The target is a VRR-NUC domain-containing protein, or possibly one domain of it. The site combines helices, strands and loops, with hydrophobic side chains lying among charged ones.

Target sequence: MTPEAKVKRKITAKLKEMGAYYFYPMTGGYGRSGVPDIIGCYKSRFFGIEVKAGKNKPTALQMKNLREIEEQGGLALVVNEDNVSHIEEFLR

The binder is a nanobody, which starts as: QVQLVESGGGLVQAGGSLRLSCAASGRTSRIRFMAWFRQAPGKEREFVAAVYWSGITDYADSVKGRFTISRDNAKNTVFLQMNSLKPEDTAVYYCAARNIVGSPSDEDYYDYWGQGTQVTVSS

Here is the predicted structure of the unmutated complex.
């Protein structure tokens, strides 16, 4: 299991425990490039989570998508090993 | 728009203390956390400390145990209590704020920056 997959597993375990609605966007060659790894809704708020491992950063396109979510009043998160434990507080 | 104004900088002897303040005004309701960065002459700007909206804090290793970041209950003001100051702490200290949650040390993602306040630690 890759480091990023381990982080993603921790995120989704917490989202499930919280009762959040979430899914993994799949484009199939259609739709937007650089969308967050996890999209969902928690207590009437749309969220997008970009999952990273270690020192990896979002690409410019991934950041553009996160900023567009935030500009519309959604919650935009970049989550790695260092902050995954706080995800419920981030979404609250 | 958010405006950030730092205050509390100055000259202090080594071993001394200073408390920096950062007041945020404007559309502050979407800020997710605030941070302090610093830049010494001839060096790259570096992360110092961050506080999340919830009160969670993060610190650079070089300041752990000496600096404390906090946020007042009324919100919109963040403090940096700097104790046991060393000449190496001499820098311009910048307040920054961001709406996107992420690694606190990644300065590229901070949406708003203050003008900076000078801290000088004499030996």
């Amino acid at each position: 299991m890759t480091p990023e997959a381990k982080v993603k597993r921790k995120i989704t375990a917490k989202l499930k425990e919280m009762g959040a609605y979430y899914f993994y966007p799949m484009t199939g060659g259609y739709g937007r490039s650089g969308v967050p790894d996890i999209i969902g809704c928690y207590k009437s708020r749309f969220f997008g989570i970009e999952v990273k491992a270690g020192k990896n950063k979002p690409t410019a396109l991934q950041m553009k998508n996160l900023r567009e979510i935030e500009e519309q009043g959604g919650l935009a998160l970049v989550v790695n090993e260092d902050n995954v434990s706080h995800i419920e507080e981030f979404l609250r | 728009q958010v405006q950030l104004v730092e205050s509390g900088g100055g000259l202090v002897q080594a071993g001394g203390s200073l408390r920096l303040s950062c007041a945020a005004s404007g559309r502050t309701s979407r800020i997710r956390f605030m941070a302090w960065f610093r830049q010494a002459p001839g060096k790259e700007r570096e992360f110092v400390a961050a506080v999340y909206w919830s009160g969670i804090t993060d610190y650079a290793d070089s300041v752990k145990g000496r600096f404390t970041i906090s946020r007042d209950n009324a919100k919109n003001t963040v403090f940096l209590q700097m104790n046991s100051l060393k000449p190496e702490d001499t820098a311009v200290y910048y307040c920054a704020a961001r709406n996107i949650v992420g690694s606190p040390s990644d300065e590229d993602y901070y949406d708003y920056w203050g003008q900076g306040t000078q801290v000088t630690v004499s030996s």

Numbering runs sequentially along each chain, without an antibody scheme. On the target, the site includes helical Met63, Arg67, Glu70, Glu89 and Phe90, a strand from Leu75 to Val78, and Lys57 in a loop. Nothing here comes from a binding experiment: structures and outcomes alike are computed. Each mutant is made from the template, the best design up to that point, and compared with it.

## Mutant 1: W53R

What happens when Trp53 in the binder's CDR2 becomes arginine?

Result: W53R is predicted to improve binding, and this mutant becomes the template. Neither side chain holds a steady contact with the target, and binder Tyr109 loses a hydrogen bond to the backbone of target Pro58, so the contacts do not explain the gain.

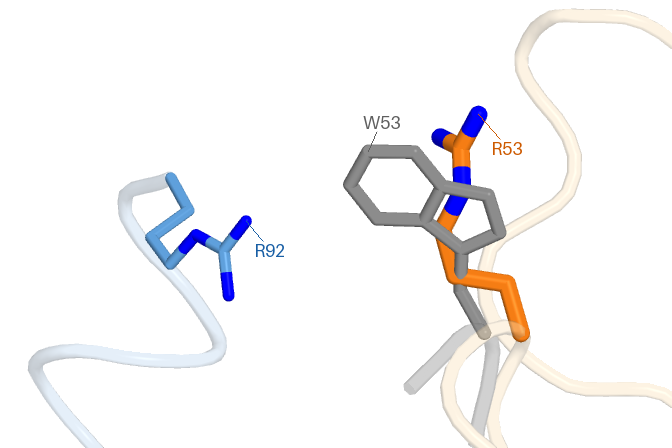
W53R near target Arg92, with the old side chain in gray, the new one in orange and the target's residues in blue. The close-ups each come from a single predicted structure, whose polar contacts are dashed; only those that persist from model to model count as bonds in the text.

## Mutant 2: Y52H and V101A

How do smaller side chains in CDR2 and CDR3 fare together?

Result: Computed binding goes down. Binder His52 still rests against target Phe90, which binder Phe33 now also touches. Ala101 keeps the backbone hydrogen bonds to target Ala76 and Val78 and the contacts with Leu77 and Phe90. Alanine may fill this hydrophobic spot less completely, but neither mutation is isolated.

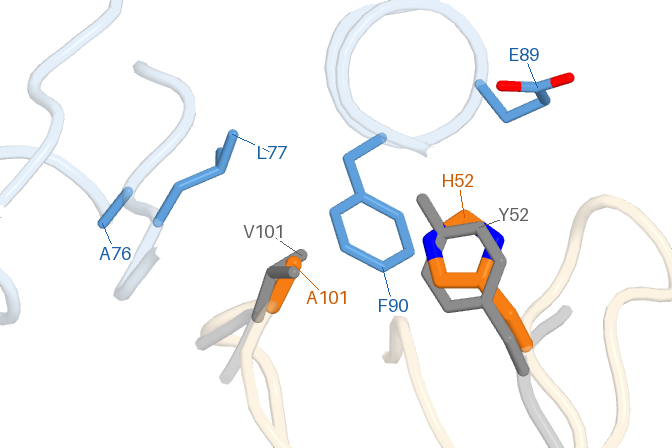
V101A and Y52H with target Ala76, Leu77, Glu89 and Phe90.

## Mutant 3: N99V

What follows from replacing the polar Asn99 of CDR3 with valine?

Result: N99V is expected to reduce affinity. Both side chains lie against target Glu70, but only asparagine can hydrogen-bond to it. Binder Arg30 also loses its bond to that glutamate's backbone. Depriving Glu70 of polar partners is the likely cost.

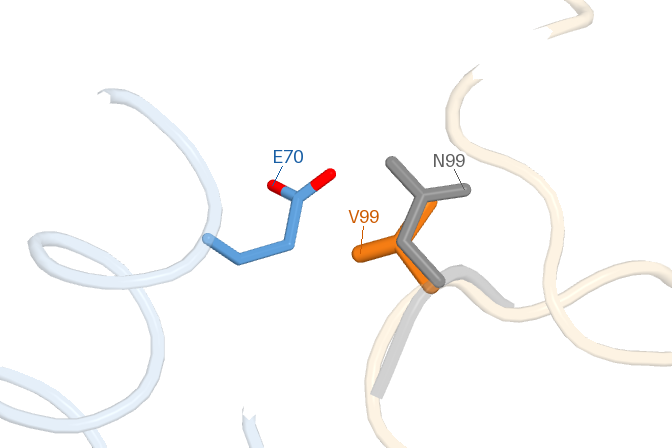
N99V beside target Glu70.

## Mutant 4: R32Q and G102A

What if CDR1 gives up a positive charge while CDR3 gains a methyl group?

Result: The pair is predicted to be beneficial and joins W53R in the template. Binder Arg32 sits near target Arg45, a like charge, whereas neutral Gln32 just grazes target Leu75. Ala102 settles against target Val78, which glycine hardly reaches. Binder Arg53 also gains a hydrogen bond to the backbone of target Phe90, and binder Tyr109 meets Val78. Less repulsion, closer packing or both could be responsible.

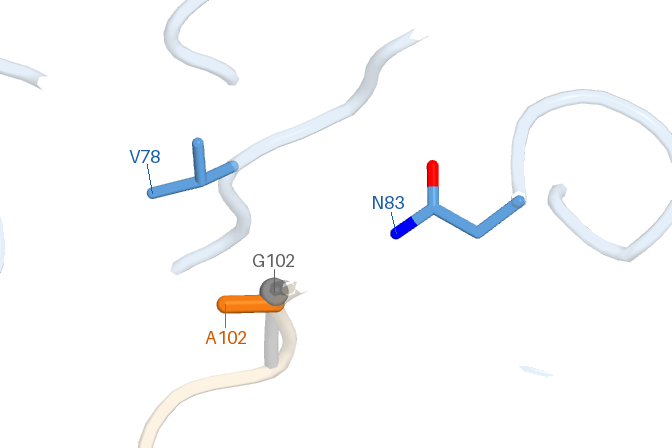
G102A with target Val78 and Asn83.

## Mutant 5: R30G and D106T

How does the binder respond to losing one charge of each sign?

Result: Computed binding falls sharply. Two salt bridges disappear, from binder Arg30 to target Glu70 and from binder Asp106 to target Lys57, leaving only glancing contacts. CDR2 also loses hydrogen bonds to target Glu89 and Phe90. The broken charge pairs probably matter, though their shares cannot be separated here.

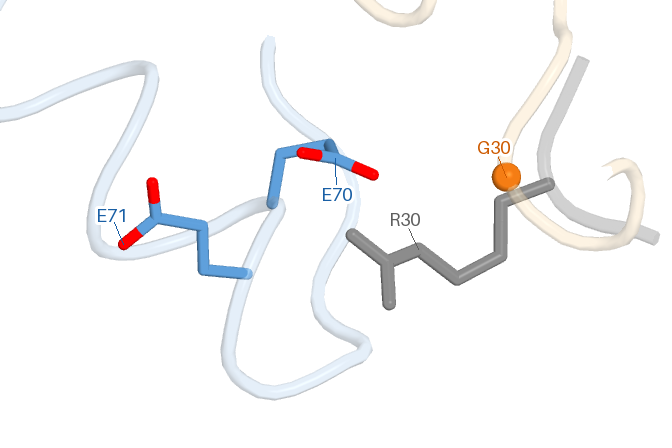
R30G with target Glu70 and Glu71.

## Mutant 6: N99V

What does valine at binder position 99 do now that the template carries R32Q and G102A?

Result: It is again predicted to impair binding. The hydrogen bond to target Glu70 is the only contact lost this time, which strengthens the inference that asparagine's amide is what counts.

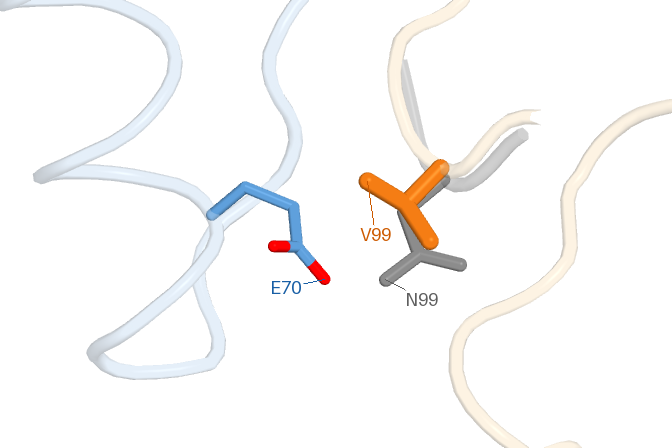
N99V and the neighboring target Glu70.

## Mutant 7: R30F, Y52K and I56L

What comes of an aromatic ring in CDR1 combined with lysine and leucine in CDR2?

Result: A large loss of affinity is expected. Binder Phe30 leans on target Glu71 but cannot replace the salt bridge to Glu70. Lys52 hydrogen-bonds to the backbone of target Phe90 and Arg92, while Leu56 trades target His86 for Phe90. Binder Arg53 and Ser54 lose their bonds to target Phe90 and Glu89, and new CDR3 contacts with target Asn83 and Lys57 apparently do not compensate.

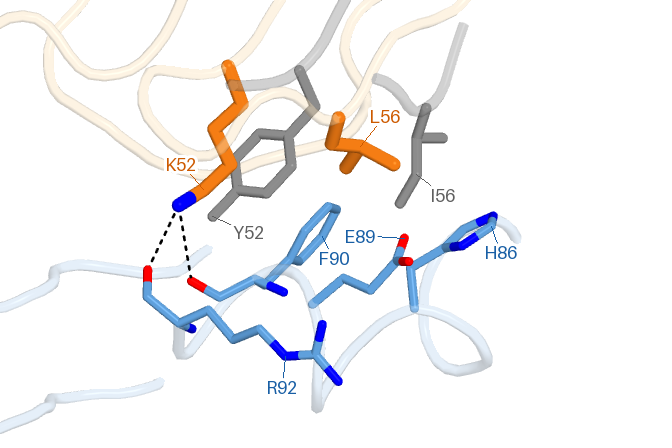
Y52K and I56L with target His86, Glu89, Phe90 and Arg92.

## Mutant 8: R30S

What is the effect of changing only binder Arg30, to serine?

Result: R30S is predicted to be strongly deleterious. Short, uncharged serine scarcely reaches target Glu70, so the salt bridge goes, and CDR2 hydrogen bonds to target Glu89 and Phe90 are lost too. This template seems to depend on a positive partner for Glu70.

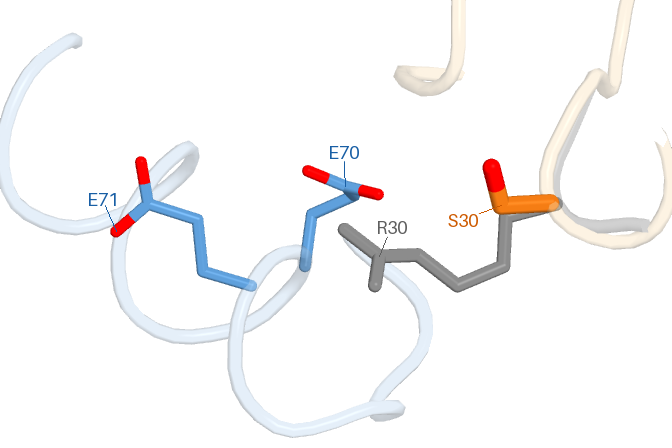
R30S with target Glu70 and Glu71.

## Mutant 9: D108K

What does reversing the charge of Asp108 in CDR3 do?

Result: Modelled binding weakens. The aspartate forms a salt bridge with target Lys57, whereas the new lysine only brushes it, as would be expected of like charges. Contacts with target Val78, Glu89 and Phe90 are also lost elsewhere.

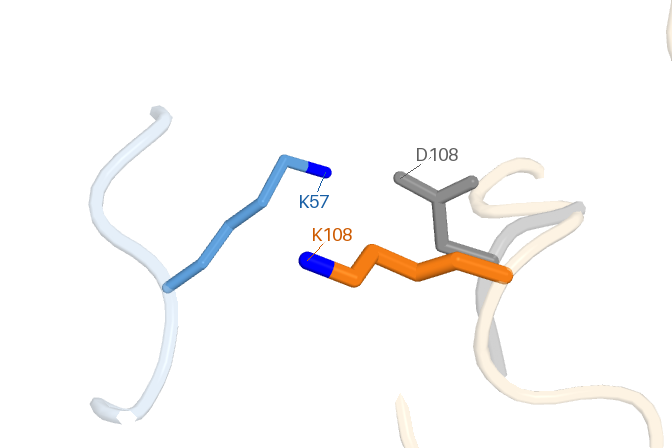
D108K beside target Lys57.

## Mutant 10: Q32I and Y109I

How does isoleucine serve at binder positions 32 and 109?

Result: The pair is expected to reduce affinity greatly. Binder Tyr109 spreads over target Pro58, Met63 and Val78, while Ile109 merely skims Met63 and Arg67. Ile32 has no lasting target contact, and CDR2 loses hydrogen bonds. Removing the broad ring is plausibly the greater cost, since Gln32 makes little contact to begin with.

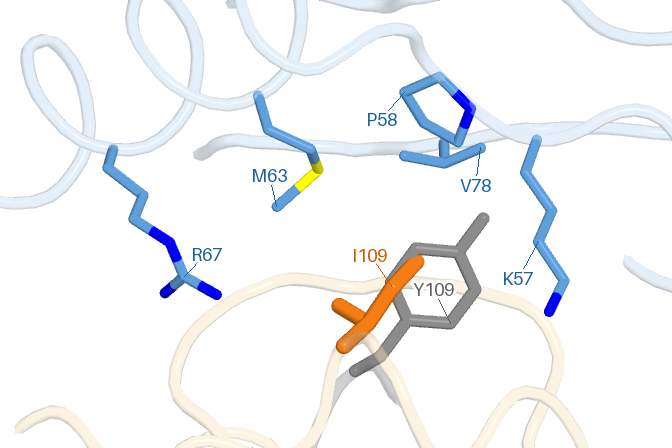
Y109I with target Lys57, Pro58, Met63, Arg67 and Val78.

## Mutant 11: R53L

What if Arg53 in CDR2 gives way to a hydrophobic leucine?

Result: Computed binding drops steeply. In this template, Arg53 hydrogen-bonds to the backbone of target Phe90 and Arg92. Leucine's side chain has no donor and finds no stable contact. Binder Tyr52 and Ser54 lose their hydrogen bonds as well, suggesting that arginine helps seat the loop.

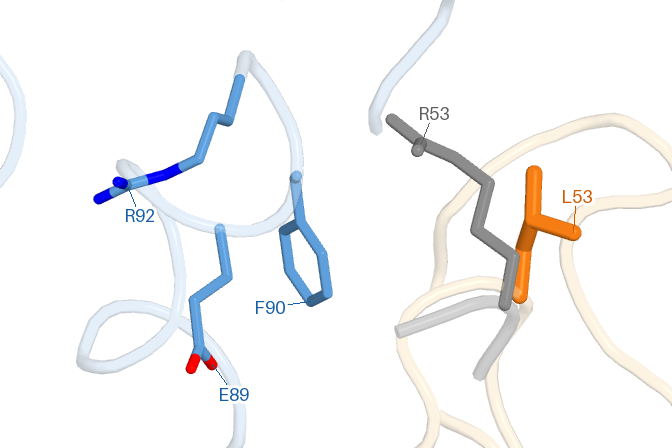
R53L with target Glu89, Phe90 and Arg92.

## Mutant 12: R53K, S54A and V101R

How do two conservative CDR2 mutations combine with an arginine in CDR3?

Result: They are predicted to impair binding severely. Binder Lys53 keeps the charge but loses the bonds to the target backbone, and Ala54 cannot hydrogen-bond to target Glu89. Arg101 preserves valine's contacts and adds a bond to the backbone of target Phe90, while binder Tyr52 loses its own. The losses point to CDR2, although a bulky charge beside target Leu77 could also hurt.

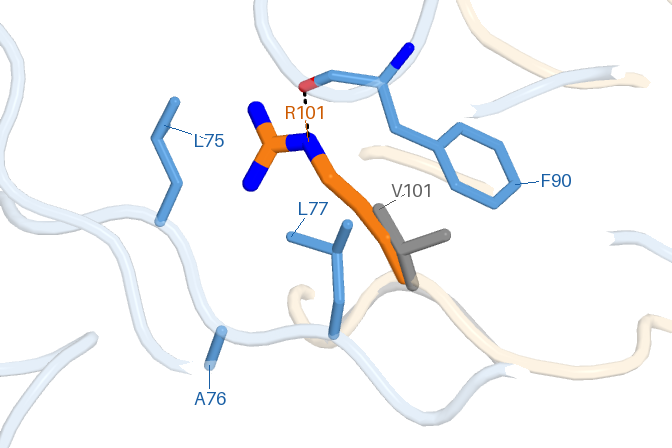
V101R with target Leu75, Ala76, Leu77 and Phe90.

## Mutant 13: D106T and Y109D

What happens when CDR3 loses an aspartate at one position and gains one at another?

Result: Predicted affinity declines. Binder Thr106 cannot form the salt bridge to target Lys57. Asp109 gives up tyrosine's packing against target Pro58, Met63 and Val78 for a faint touch on Arg67. CDR2 hydrogen bonds go too, though binder Ile100 gains contact with target Glu70. The new acid seems to replace neither lost side chain.

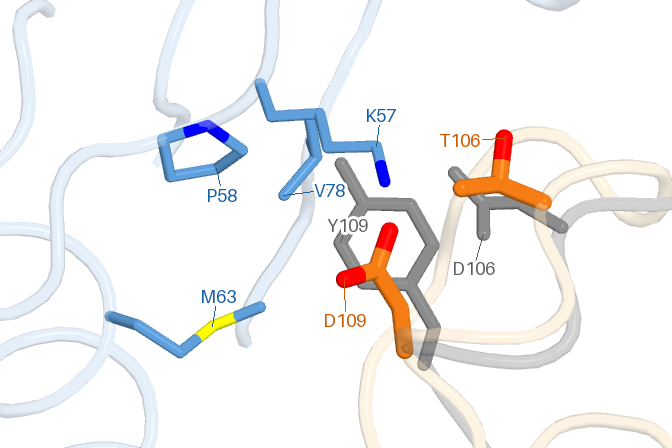
Y109D and D106T with target Lys57, Pro58, Met63 and Val78.

## Mutant 14: F33Y, Y52H and I100V

What is the outcome of one modest mutation in each CDR?

Result: The combination is expected to enhance affinity, and all three enter the template. Binder Tyr33 and His52 both stay against target Phe90, though histidine lacks Tyr52's backbone bond. Val100 keeps target Ala76 and exchanges Leu66 and Arg67 for Met63. With contacts to target Glu89 and Val78 also lost, the gain has no clear structural explanation. Y52H also appears in mutant 2, so the accompanying mutations seem to matter.

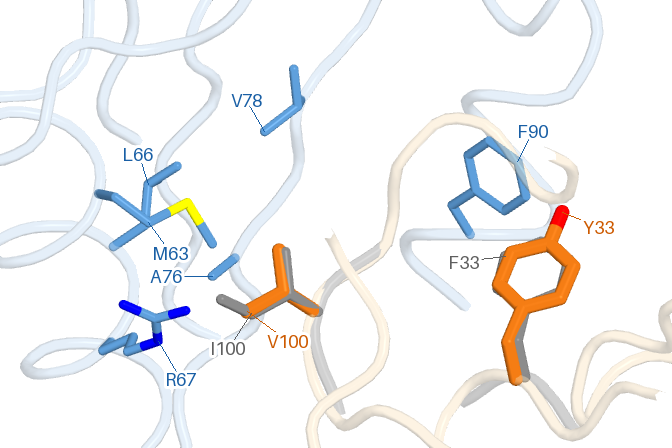
I100V and F33Y with target Met63, Leu66, Arg67, Ala76, Val78 and Phe90.

## Mutant 15: Q32R, N99L and S103D

What does restoring binder Arg32 do alongside two CDR3 mutations?

Result: This mutant is predicted to be highly deleterious. Arg32 again approaches the like charge of target Arg45, and it forms a salt bridge with target Glu70 while binder Arg30 loses its own. Leu99 cannot hydrogen-bond to Glu70, and Asp103 loses serine's light contact with target Asn83. Repulsion and the missing amide are likely contributors, in keeping with mutants 3, 4 and 6.

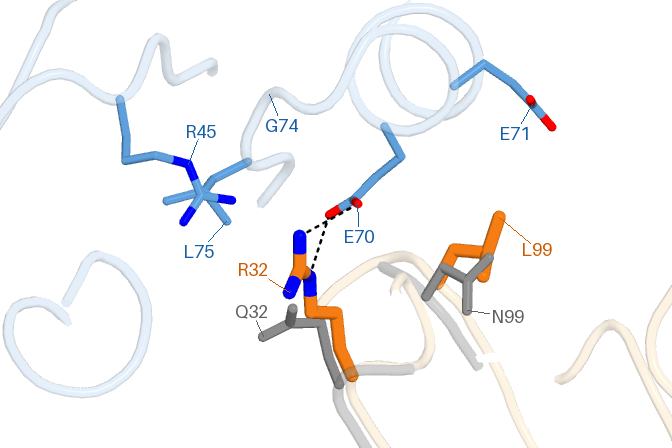
Q32R and N99L with target Arg45, Glu70, Glu71, Gly74 and Leu75.

## Mutant 16: R98M

What if Arg98 in CDR3 becomes an uncharged methionine?

Result: Computed binding goes up, and the template takes on R98M. Neither residue touches the target consistently, but nearby binder Val100 gains contacts with target Leu66, Arg67 and Glu70. The effect may therefore be indirect, through the way CDR3 sits against the helix.

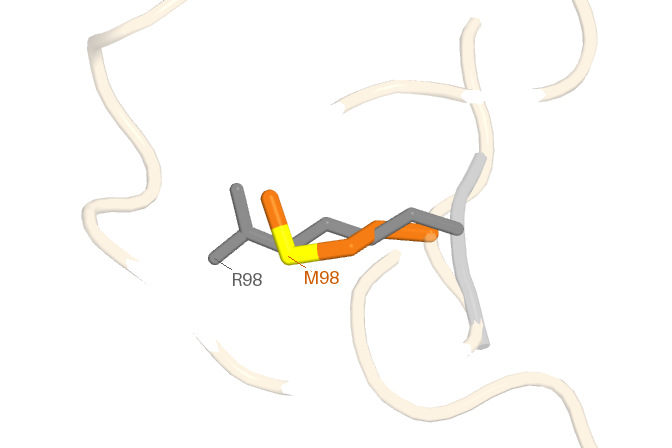
R98M, with no target residue near enough to be drawn.

## Mutant 17: S54T, I56F and Y109Q

How do larger CDR2 side chains fare with a glutamine in CDR3?

Result: The three together are expected to reduce affinity. Binder Thr54 presses more closely on target Glu89, and Phe56 meets target His86, Glu89 and Phe90 just as isoleucine does. Gln109, however, retains only a trace of tyrosine's contact with target Lys57, Pro58 and Met63. The missing ring is again the likeliest cause.

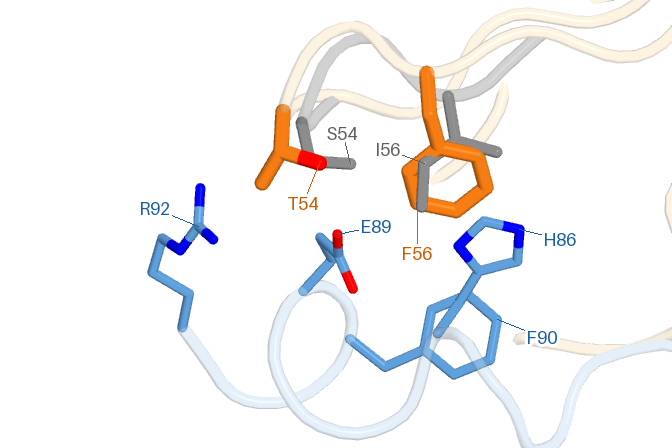
I56F and S54T with target His86, Glu89, Phe90 and Arg92.

## Mutant 18: R30S

What does serine at binder position 30 do in the present template?

Result: R30S is predicted to be roughly neutral and is not carried forward. Serine loses the salt bridge and backbone hydrogen bond to target Glu70, but binder Arg27 now supplies both. That substitute, absent in mutant 8, probably explains the difference.

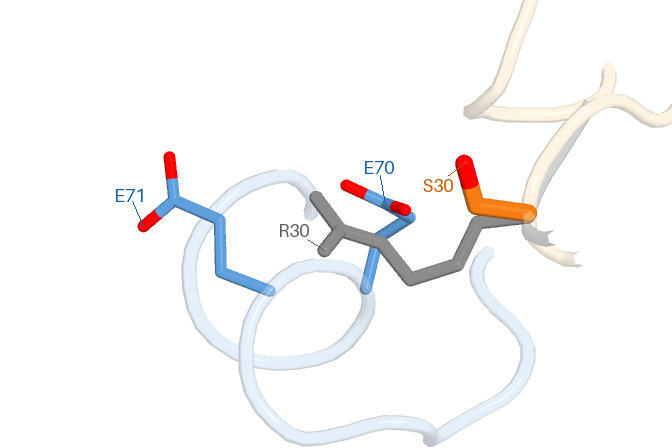
R30S near target Glu70 and Glu71.

## The final design

The best design is mutant 16, which carries R32Q, F33Y, Y52H, W53R, R98M, I100V and G102A. It is predicted to bind far better than the starting nanobody, and its interface is modelled with confidence.

Final sequence: QVQLVESGGGLVQAGGSLRLSCAASGRTSRIQYMAWFRQAPGKEREFVAAVHRSGITDYADSVKGRFTISRDNAKNTVFLQMNSLKPEDTAVYYCAAMNVVASPSDEDYYDYWGQGTQVTVSS

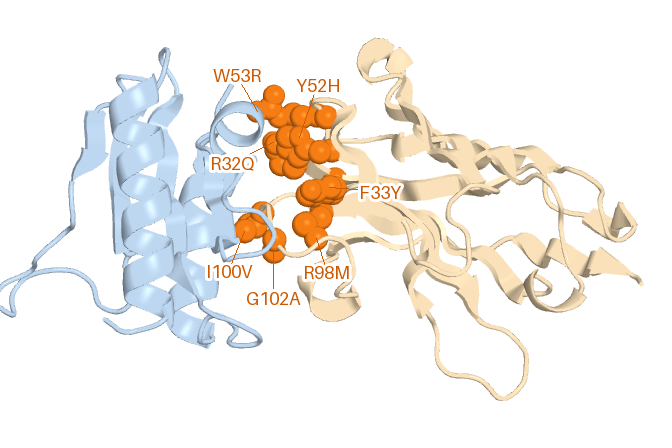
The final complex, with the target in pale blue, the binder in pale orange and the side chains that differ from the start as orange spheres.

## What the target wants

The predictions favor compact hydrophobic residues at the center of CDR3. Binder Val100 lies against the target helix from Met63 to Glu70, Val101 pairs its backbone with the target strand while touching Leu77 and Phe90, and Ala102 meets Val78. Binder Tyr33, His52 and Ile56 gather around target Phe90, and Arg53 donates hydrogen bonds to the backbone there. Several of these residues arrive in combinations, so their individual worth is uncertain.

Around this core, the models favor partners for the target's charges. Target Glu70 takes the amide of binder Asn99 and an arginine, normally Arg30, although Arg27 can stand in within the final design. Target Lys57 pairs with binder Asp106 and Asp108, and target Arg67 with binder Asp111. A broad ring appears best at binder position 109: every mutant lacking that tyrosine has lower computed binding, though each carries other mutations too.

The predictions argue against aliphatic residues at binder position 99, leucine at 53, lysine at 108, and leaving target Glu70 without a positive partner. More tentatively, they disfavor arginine at binder position 32, near target Arg45. They also prefer methionine to arginine at binder position 98, even though neither makes steady contact with the target.